# Fitting an antibody to an acidic, loop-rich site

How does an antibody grip a surface where carboxylates crowd around small hydrophobic patches? Covering a charge costs it its water, so nonpolar packing must be balanced with polar partnerships. Our site, made mostly of loops, belongs to an oxidoreductase from Pirellulaceae.

Target: MNSLQLRSATRERNRCSYWDYYVDDRRLADVLDVGDFIPPIGWLGSVTELHFLSMLLRAADGDLSGNRAPLFVCAECADYGCGVLSCNIDRTYEGIVWRDFGMQTDYDDELIVDDRYRDRIYTFDPTEYYRTFSGHYDLAKSGG

Starting Fv: VH: QVQLQQSDAELVKPGASVKISCKASGYTFRLYIIHWVKQKPEQGLEWIGYIWIEFGHSKYNEKFKGKATLTADKSSSTAYMQLNSLTSEDSAVYFCKMEPGLYWGQGTTLTVSS VL: DIVMTQSQKFMSTSLGNRVSVTCKASQNIGFKLAWFQQKPGQSPKTLIYSGGRRASGVPDRFTGSGSGTDFTLTINNVQSEDLAEYFCQQDYKVPFTFGGGTKLEIK

In silico complex, binder last:
């Protein structure tokens, strides 16, 4: 089982505070080399953030081609036209699985997979996974 | 703070090819997209295509397939557009535009003259 | 191709007034629309993206509104430096088409 945590971070360019993914105590953004893209958690309005969190929880279908969930979005606007790092999120009897990472836009159905994204699979304990994202869902729902 | 610097104006003969550059400088997003846009006097703006610099991934307006070829050199943060088989209809100002941030280059005037 | 129509090619107004520039899409594009300002001899400058979000450094007297097919750029308290041509562009579906432009003149 891989570990998953959200840790507070600040993007210096625009002083945006957000929550960042840590998988096995490593910053996932560095592992995937996603540049200036950040997770869509802690810096968007309540309605928008709840939508993203619902997709991460699989309480809603992914809104990208192939039922994919966005993990990292453009830090300026969160618009998929600027690019998004996405993956498949599957509920299995072994756990919650993140797999098939790639870069895409909402301009077409093409998925860009290069060596940094290829063959990465993370399996998380369902109780830990649900607790992690439900806590942030509740925070965003309370107005903040 | 972000600047897109395009190559200088070009005067070329019909049938030739030209390669226009667009160099990003200042604080830039590493995983950015460059769009190319054509503007003729008295006419509107036309979207030519885009290239995602880091990945070399491009998409074209069907109208410009065969006319334009988009490439990039990510080590120098430079996008290129090559225009082939030039005619007087290709005489225009060509802009690059970065996404995200939607910063525009200064434009490159292309004049195709017999 | 999605046709973007700016029915007003030319508009005239006075300093301090409010002016509205309209843009219609030939199909529903959600809020995937940007507004640009272009002064003579210059490159375009981005004013509004995603139908209503101001670009960095754009004065708050510029506002964008609308969704679906009908979009409006509103300029409140028009200043002399607002003399320009204004274009809309959809970024919903390739090819990303522009409106024909609206030239604003200040009396």
């Amino acid at each position: 089982m891989n570990s998953l945590q959200l840790r507070s971070a600040t993007r210096e360019r625009n002083r945006c505070s957000y929550w960042d993914y840590y998988v096995d105590d490593r910053r996932l953004a560095d592992v995937l080399d996603v540049g200036d893209f950040i997770p869509p958690i802690g810096w968007l309005g309540s309605v928008t953030e709840l939508h993203f969190l619902s997709m991460l929880l699989r309480a809603a279908d992914g809104d990208l081609s192939g039922n994919r969930a966005p993990l990292f979005v453009c830090a300026e606007c969160a618009d998929y036209g600027c690019g998004v790092l996405s993956c498949n999120i599957d509920r299995t009897y072994e756990g919650i699985v993140w797999r098939d990472f790639g870069m895409q836009t909402d301009y077409d159905d093409e998925l860009i997979v290069d060596d940094r994204y290829r063959d990465r699979i993370y399996t998380f304990d369902p109780t830990e996974y649900y607790r992690t994202f439900s806590g942030h869902y509740d925070l965003a729902k309370s107005g903040g | 703070q972000v600047q897109l610097q395009q190559s200088d104006a070009e005067l070329v003969k019909p049938g030739a090819s030209v390669k226009i550059s667009c160099k990003a400088s200042g604080y830039t997003f590493r995983l950015y997209i460059i769009h190319w846009v054509k503007q003729k006097p008295e006419q509107g703006l036309e979207w030519i295509g885009y290239i995602w610099i880091e990945f070399g991934h491009s998409k074209y307006n069907e109208k410009f397939k065969g006319k334009a070829t988009l490439t990039a050199d990510k080590s120098s943060s430079t996008a290129y557009m090559q225009l082939n088989s030039l005619t007087s209809e290709d005489s225009a100002v060509y802009f690059c535009k970065m996404e995200p941030g939607l910063y525009w280059g200064q434009g490159t005037t292309l004049t195709v003259s017999s | 191709d999605i046709v973007m129509t700016q029915s007003q090619k030319f508009m005239s107004t006075s300093l301090g007034n409010r002016v509205s520039v309209t843009c219609k899409a030939s199909q529903n594009i959600g809020f995937k629309l940007a507004w640009f300002q272009q002064k003579p001899g210059q490159s375009p400058k981005t004013l509004i993206y995603s139908g209503g979000r101001r670009a960095s450094g754009v004065p708050d007297r510029f506002t964008g509104s609308g969704s679906g097919t009908d979009f409006t750029l509103t300029i409140n308290n028009v200043q002399s430096e607002d003399l320009a041509e204004y274009f809309c562009q959809q970024d919903y579906k390739v090819p990303f088409t522009f409106g024909g432009g609206t030239k604003l003149e200040i009396k």

All structures and binding effects here are computational predictions, not measurements. Binder residues are marked VH or VL, and unmarked residues belong to the target. Numbering runs sequentially along each chain, without an antibody numbering scheme. Each variant is compared with the parent, the best design so far.

## 1. VH Y27T and VL Y49L

Q: Should we worry that VH Y27T with VL Y49L might wreck binding?

A: Yes, binding is predicted to worsen sharply. In the parent, VH Tyr27 in CDR-H1 rests against Arg13, and the framework residue VL Tyr49 against Cys77. The variant finds no reliable pose, and losing either ring could be responsible.

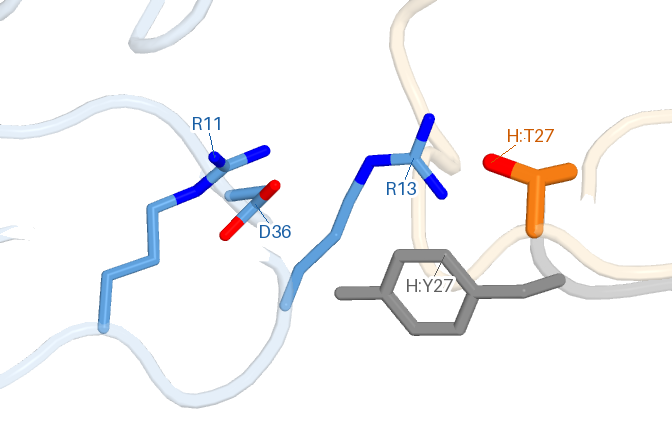
VH Y27T near Arg11, Arg13 and Asp36, with the old side chain gray, the new one orange and target residues blue. The close-ups each come from a single predicted structure, whose polar contacts are dashed; the text counts only contacts that most of the models share.

## 2. VH H57L

Q: What is the verdict on VH H57L: tighter, looser or the same?

A: Much looser, by prediction. VH His57 in CDR-H2 hydrogen-bonds to Glu110 and lies against both it and Ile112. Leucine offers the carboxylate no polar partner, which may explain why no convincing complex emerges.

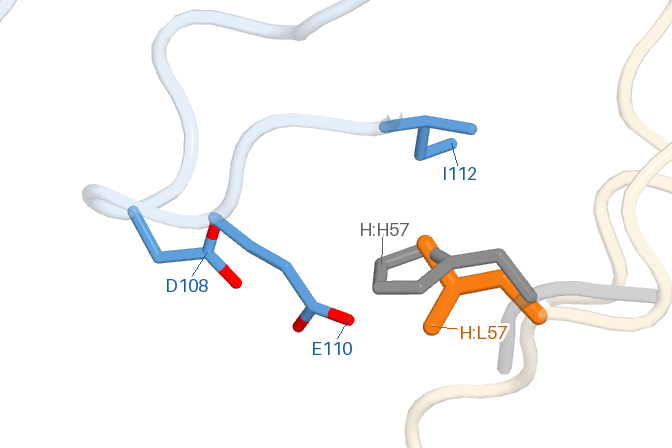
VH H57L beside Asp108, Glu110 and Ile112.

## 3. VL F96Y

Q: True or false: the VL F96Y variant and the parent bind about equally?

A: False; predicted binding is far worse. VL Phe96 in CDR-L3 presses against Tyr107. The added hydroxyl may crowd that contact, but without a dependable pose this is conjecture.

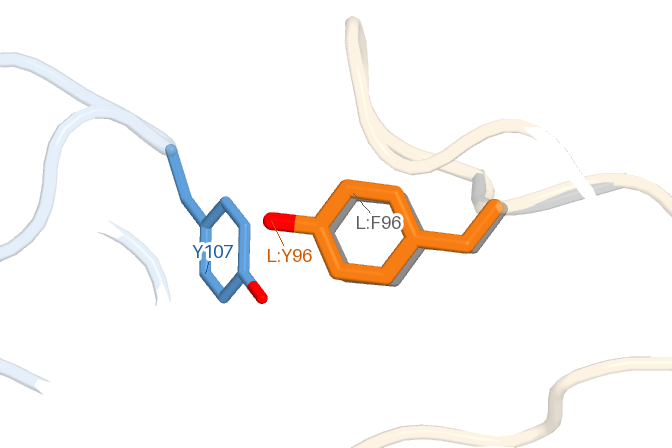
VL F96Y near Tyr107, with the variant overlaid on the parent's pose.

## 4. VH F55Y and VH L102M

Q: Would you say VH F55Y with VH L102M binds more tightly or more loosely?

A: More tightly, as modelled, so this becomes the parent. In CDR-H2, VH Tyr55 keeps phenylalanine's contacts with Met103, Ile112 and Tyr117 and adds a hydrogen bond to Tyr117. VH position 102 in CDR-H3 makes no lasting target contact before or after. The hydroxyl is a plausible explanation, though neither mutation is tested alone.

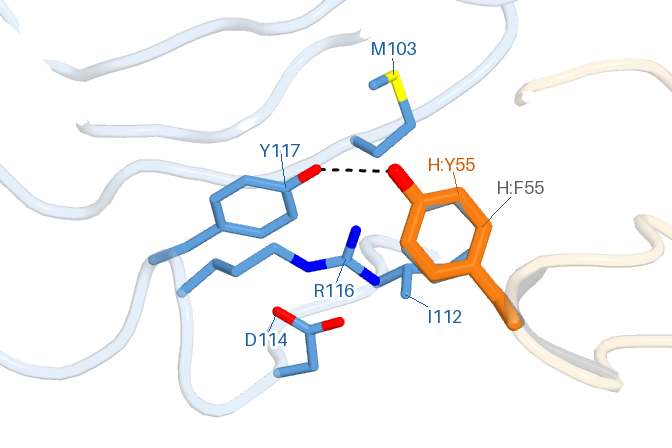
VH F55Y among Met103, Ile112, Asp114, Arg116 and Tyr117.

## 5. VH Y27L

Q: Does the VH Y27L variant hold the target more tightly?

A: Seemingly not; its predicted grip loosens. In this parent, VH Tyr27 touches Arg13 and hydrogen-bonds to Asp36. Leucine keeps neither contact, and VH Phe29 also leaves Arg13. Tyrosine's reach and hydroxyl probably suit this charged corner better.

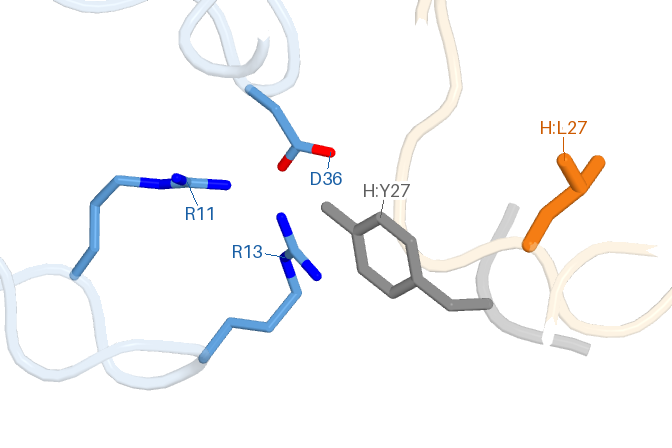
VH Y27L near Arg11, Arg13 and Asp36.

## 6. VH K59S

Q: Does VH K59S enhance binding?

A: No, it greatly reduces predicted binding. VH Lys59 in CDR-H2 forms a salt bridge with Glu110. Short, neutral serine cannot replace that bridge, a likely reason the variant has no trustworthy pose.

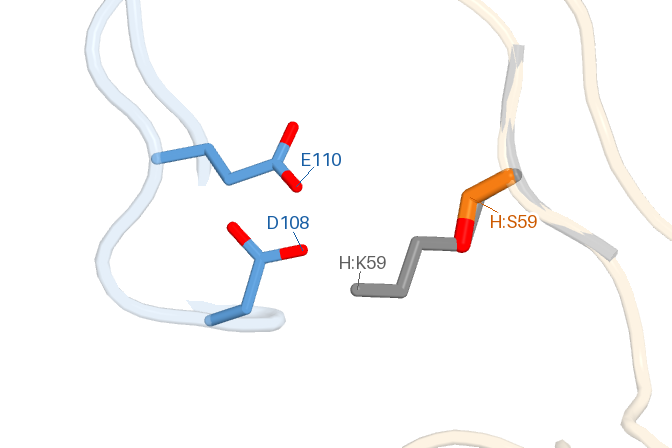
VH K59S near Asp108 and Glu110.

## 7. VH Y103P and VL K32D

Q: Is there cause to fear that VH Y103P with VL K32D harms binding?

A: Yes, predicted binding falls steeply, and no clear pose emerges. VH Tyr103 in CDR-H3 only grazes Arg13, whereas VL Lys32 in CDR-L1 forms salt bridges with Asp79 and Asp106. An aspartate there would probably repel both, but proline could also distort CDR-H3, so we cannot assign the blame.

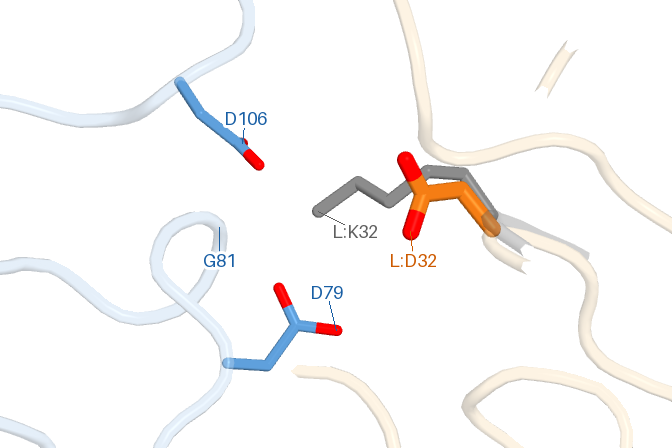
VL K32D near Asp79, Gly81 and Asp106, with the variant overlaid on the parent's pose.

## 8. VH E54Y

Q: Tighter, looser or unchanged: how does VH E54Y fare?

A: Looser, in the prediction. VH Glu54 in CDR-H2 forms a salt bridge with Arg116, although it also sits near the like-charged Asp33. Tyrosine merely brushes Asp33 and Asp114. Losing the bridge apparently outweighs any relief from repulsion.

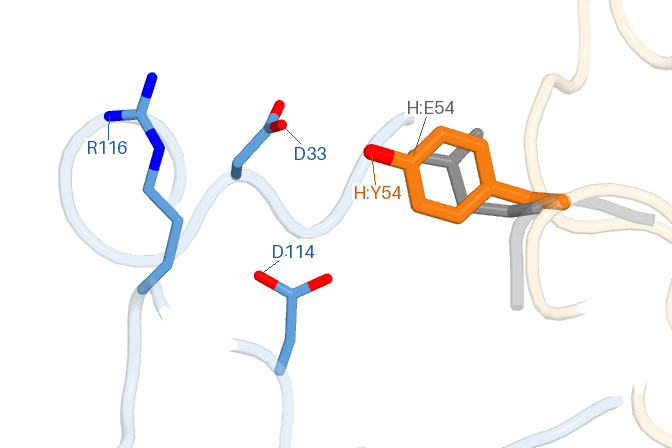
VH E54Y near Asp33, Asp114 and Arg116.

## 9. VH F29K

Q: Suppose we claim that VH F29K leaves binding about equal. True or false?

A: False; the variant is predicted to bind better and becomes the parent. VH Phe29 in CDR-H1 lies against Arg13 and Glu76. Lysine instead rests on Asp36 and forms a salt bridge with Glu76, while the backbones of VH Arg30 and VH Leu31 gain hydrogen bonds to Asp36. A cation seems to suit these acidic neighbors, even though VH Tyr27 and VH Trp52 lose some packing.

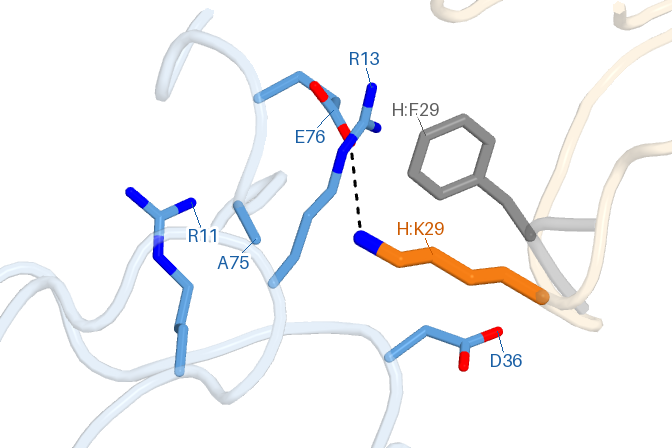
VH F29K among Arg11, Arg13, Asp36, Ala75 and Glu76.

## 10. VH H57Y

Q: Can you tell whether VH H57Y binds more tightly or more loosely than the parent?

A: Far more loosely, as computed, with no credible pose. Tyrosine can donate a hydrogen bond, but its hydroxyl lies farther out than histidine's nitrogens. Since leucine also fares badly, the spot by Glu110 and Ile112 may need both polarity and compactness.

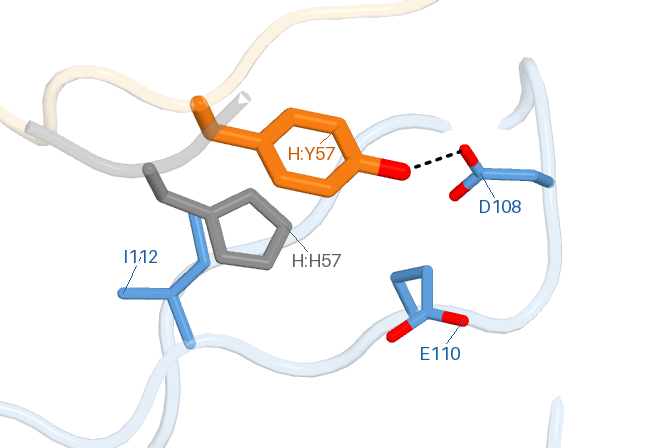
VH H57Y beside Asp108, Glu110 and Ile112.

## 11. VH L31S

Q: Does VH L31S give a firmer hold on the target?

A: Seemingly not; the modelled hold is much weaker. VH Leu31 in CDR-H1 nestles against Val34, Asp36 and Phe37, and its backbone hydrogen-bonds to Asp36. Serine retains only the Phe37 contact, probably leaving this hydrophobic patch underfilled.

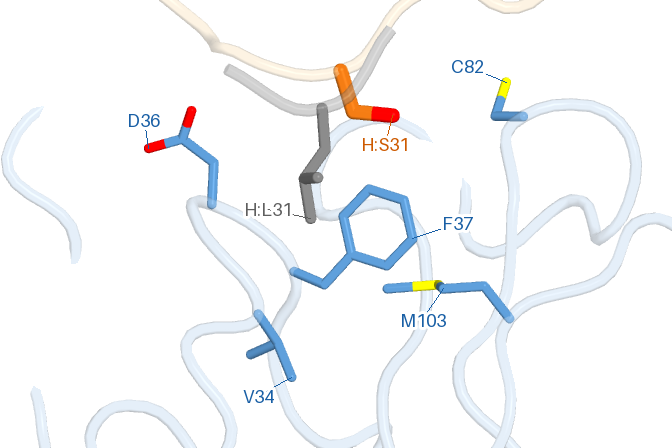
VH L31S near Val34, Asp36, Phe37, Cys82 and Met103.

## 12. VH P100I

Q: Is binding enhanced by VH P100I?

A: Yes, predicted binding improves, and this becomes the parent. VH Pro100 in CDR-H3 contacts Cys74, Glu76 and Cys82; isoleucine settles against Asp79, Gly81 and Cys82. CDR-H1 changes partners too, giving up contacts with Asp36 as VH Thr28 hydrogen-bonds to Arg13 and VH Lys29 reaches Phe37 and the Cys82 backbone. The gain may reflect this rearrangement as well as isoleucine's own fit.

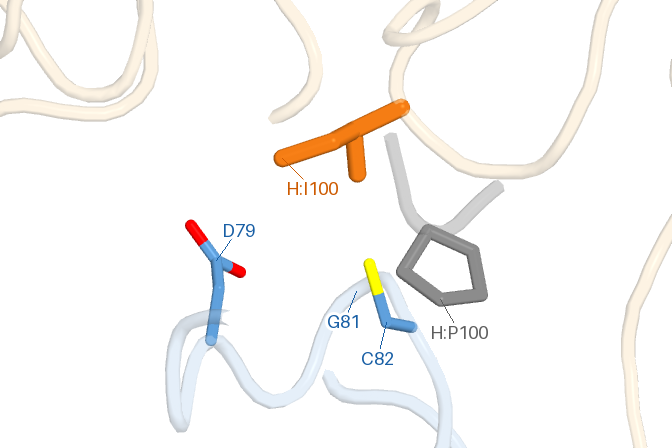
VH P100I by Asp79, Gly81 and Cys82, with the old binder overlaid on the new pose.

## 13. VH E54D

Q: Need we worry that VH E54D might spoil binding?

A: Yes, binding is expected to suffer badly, and the pose becomes uncertain. Aspartate keeps the charge that pairs with Arg116 but is one methylene shorter. Together with the tyrosine result, this suggests that both charge and reach matter.

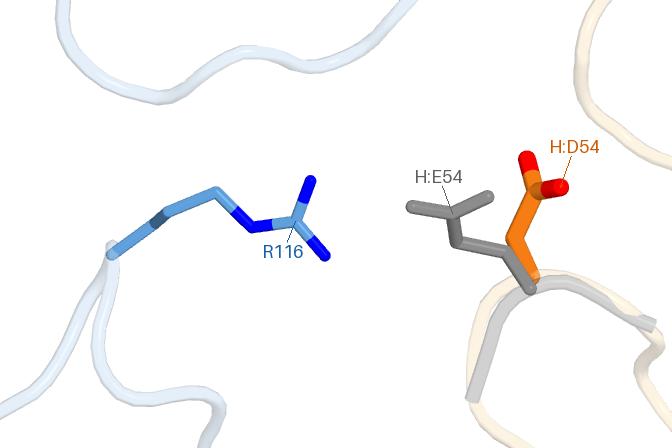
VH E54D near Arg116, with the variant overlaid on the parent's pose.

## 14. VH L31S and VL V94L

Q: What verdict goes to VH L31S with VL V94L: tighter, looser or the same?

A: Much looser, by prediction. VH Ser31 loses Val34 and scarcely reaches Phe37. In CDR-L3, VL Leu94 still touches Tyr107 but lacks valine's backbone-to-backbone hydrogen bond with it. The serine alone was costly in an earlier parent, so it may account for much of this loss.

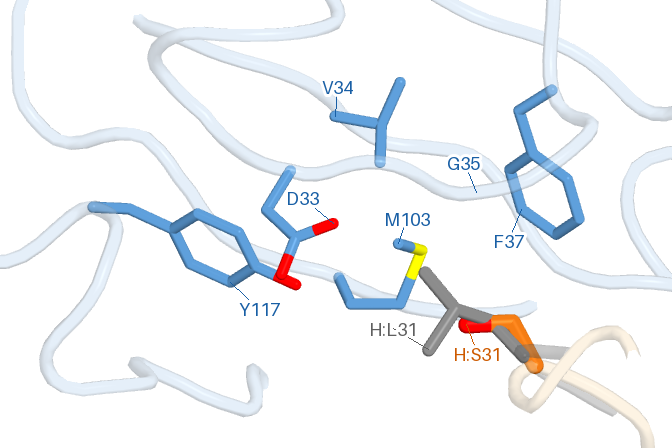
VH L31S near Asp33, Val34, Gly35, Phe37, Met103 and Tyr117.

## 15. VL V94L and VL F96L

Q: True or false: VL V94L with VL F96L binds about as well as the parent?

A: False; predicted binding is worse. Both leucines still contact Tyr107, but its hydrogen bonds to the VL Val94 backbone and to VH His35 disappear, as does that between VH Tyr50 and Asp108. Nonpolar contact alone seems insufficient here, though the two mutations' effects cannot be separated.

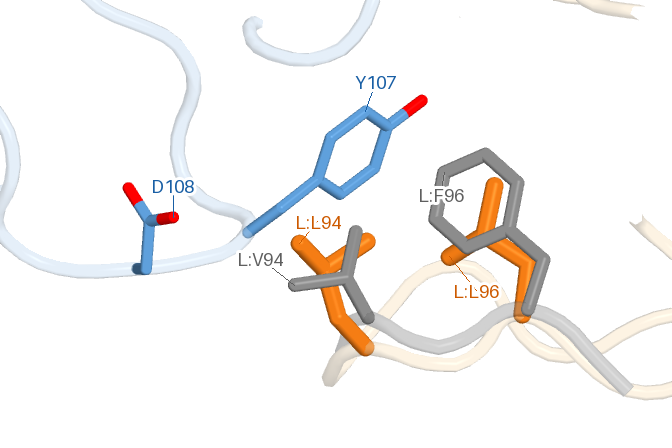
VL V94L and VL F96L near Tyr107 and Asp108.

## What this target wants

The best design is variant 12, carrying VH F29K, F55Y, P100I and L102M. It is predicted to bind far better than the starting Fv, with a confidently modelled interface.

Final Fv: VH: QVQLQQSDAELVKPGASVKISCKASGYTKRLYIIHWVKQKPEQGLEWIGYIWIEYGHSKYNEKFKGKATLTADKSSSTAYMQLNSLTSEDSAVYFCKMEIGMYWGQGTTLTVSS VL: DIVMTQSQKFMSTSLGNRVSVTCKASQNIGFKLAWFQQKPGQSPKTLIYSGGRRASGVPDRFTGSGSGTDFTLTINNVQSEDLAEYFCQQDYKVPFTFGGGTKLEIK

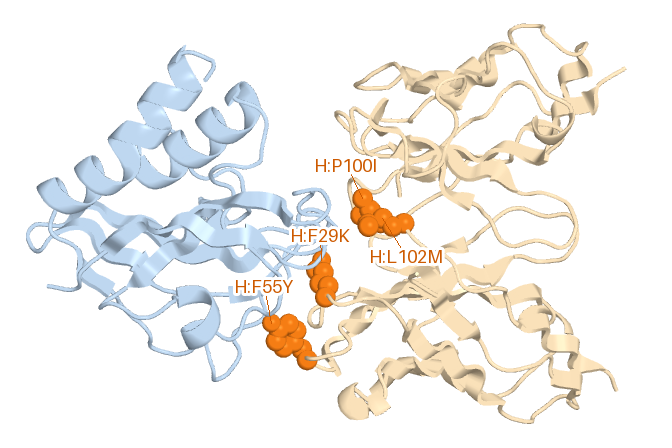
The final complex, with the target pale blue, the binder pale orange and side chains that differ from the start as orange spheres.

The predictions favor long, complementary charges: VH Lys59 at Glu110, VL Lys32 between Asp79 and Asp106, and VH Glu54 at Arg116. They also favor compact, polar VH His57 beside Glu110, and VH Lys29, which ends up hydrogen-bonded to the Cys82 backbone.

For packing, they favor VH Leu31 on Val34 and Phe37, VH Ile100 on Gly81 and Cys82, and the aromatic VH Trp52 and VH Tyr55 over Met103 and Ile112. Tyr107 appears best held by VL Val94 and VL Phe96, with its hydrogen bonds intact.

They argue against shortening or neutralizing salt-bridge partners, shrinking VH Leu31, or trading VH Tyr27 for a smaller side chain. Even conservative swaps need checking, since one extra hydroxyl at VL position 96 or one fewer methylene at VH position 54 sharply weakens predicted binding.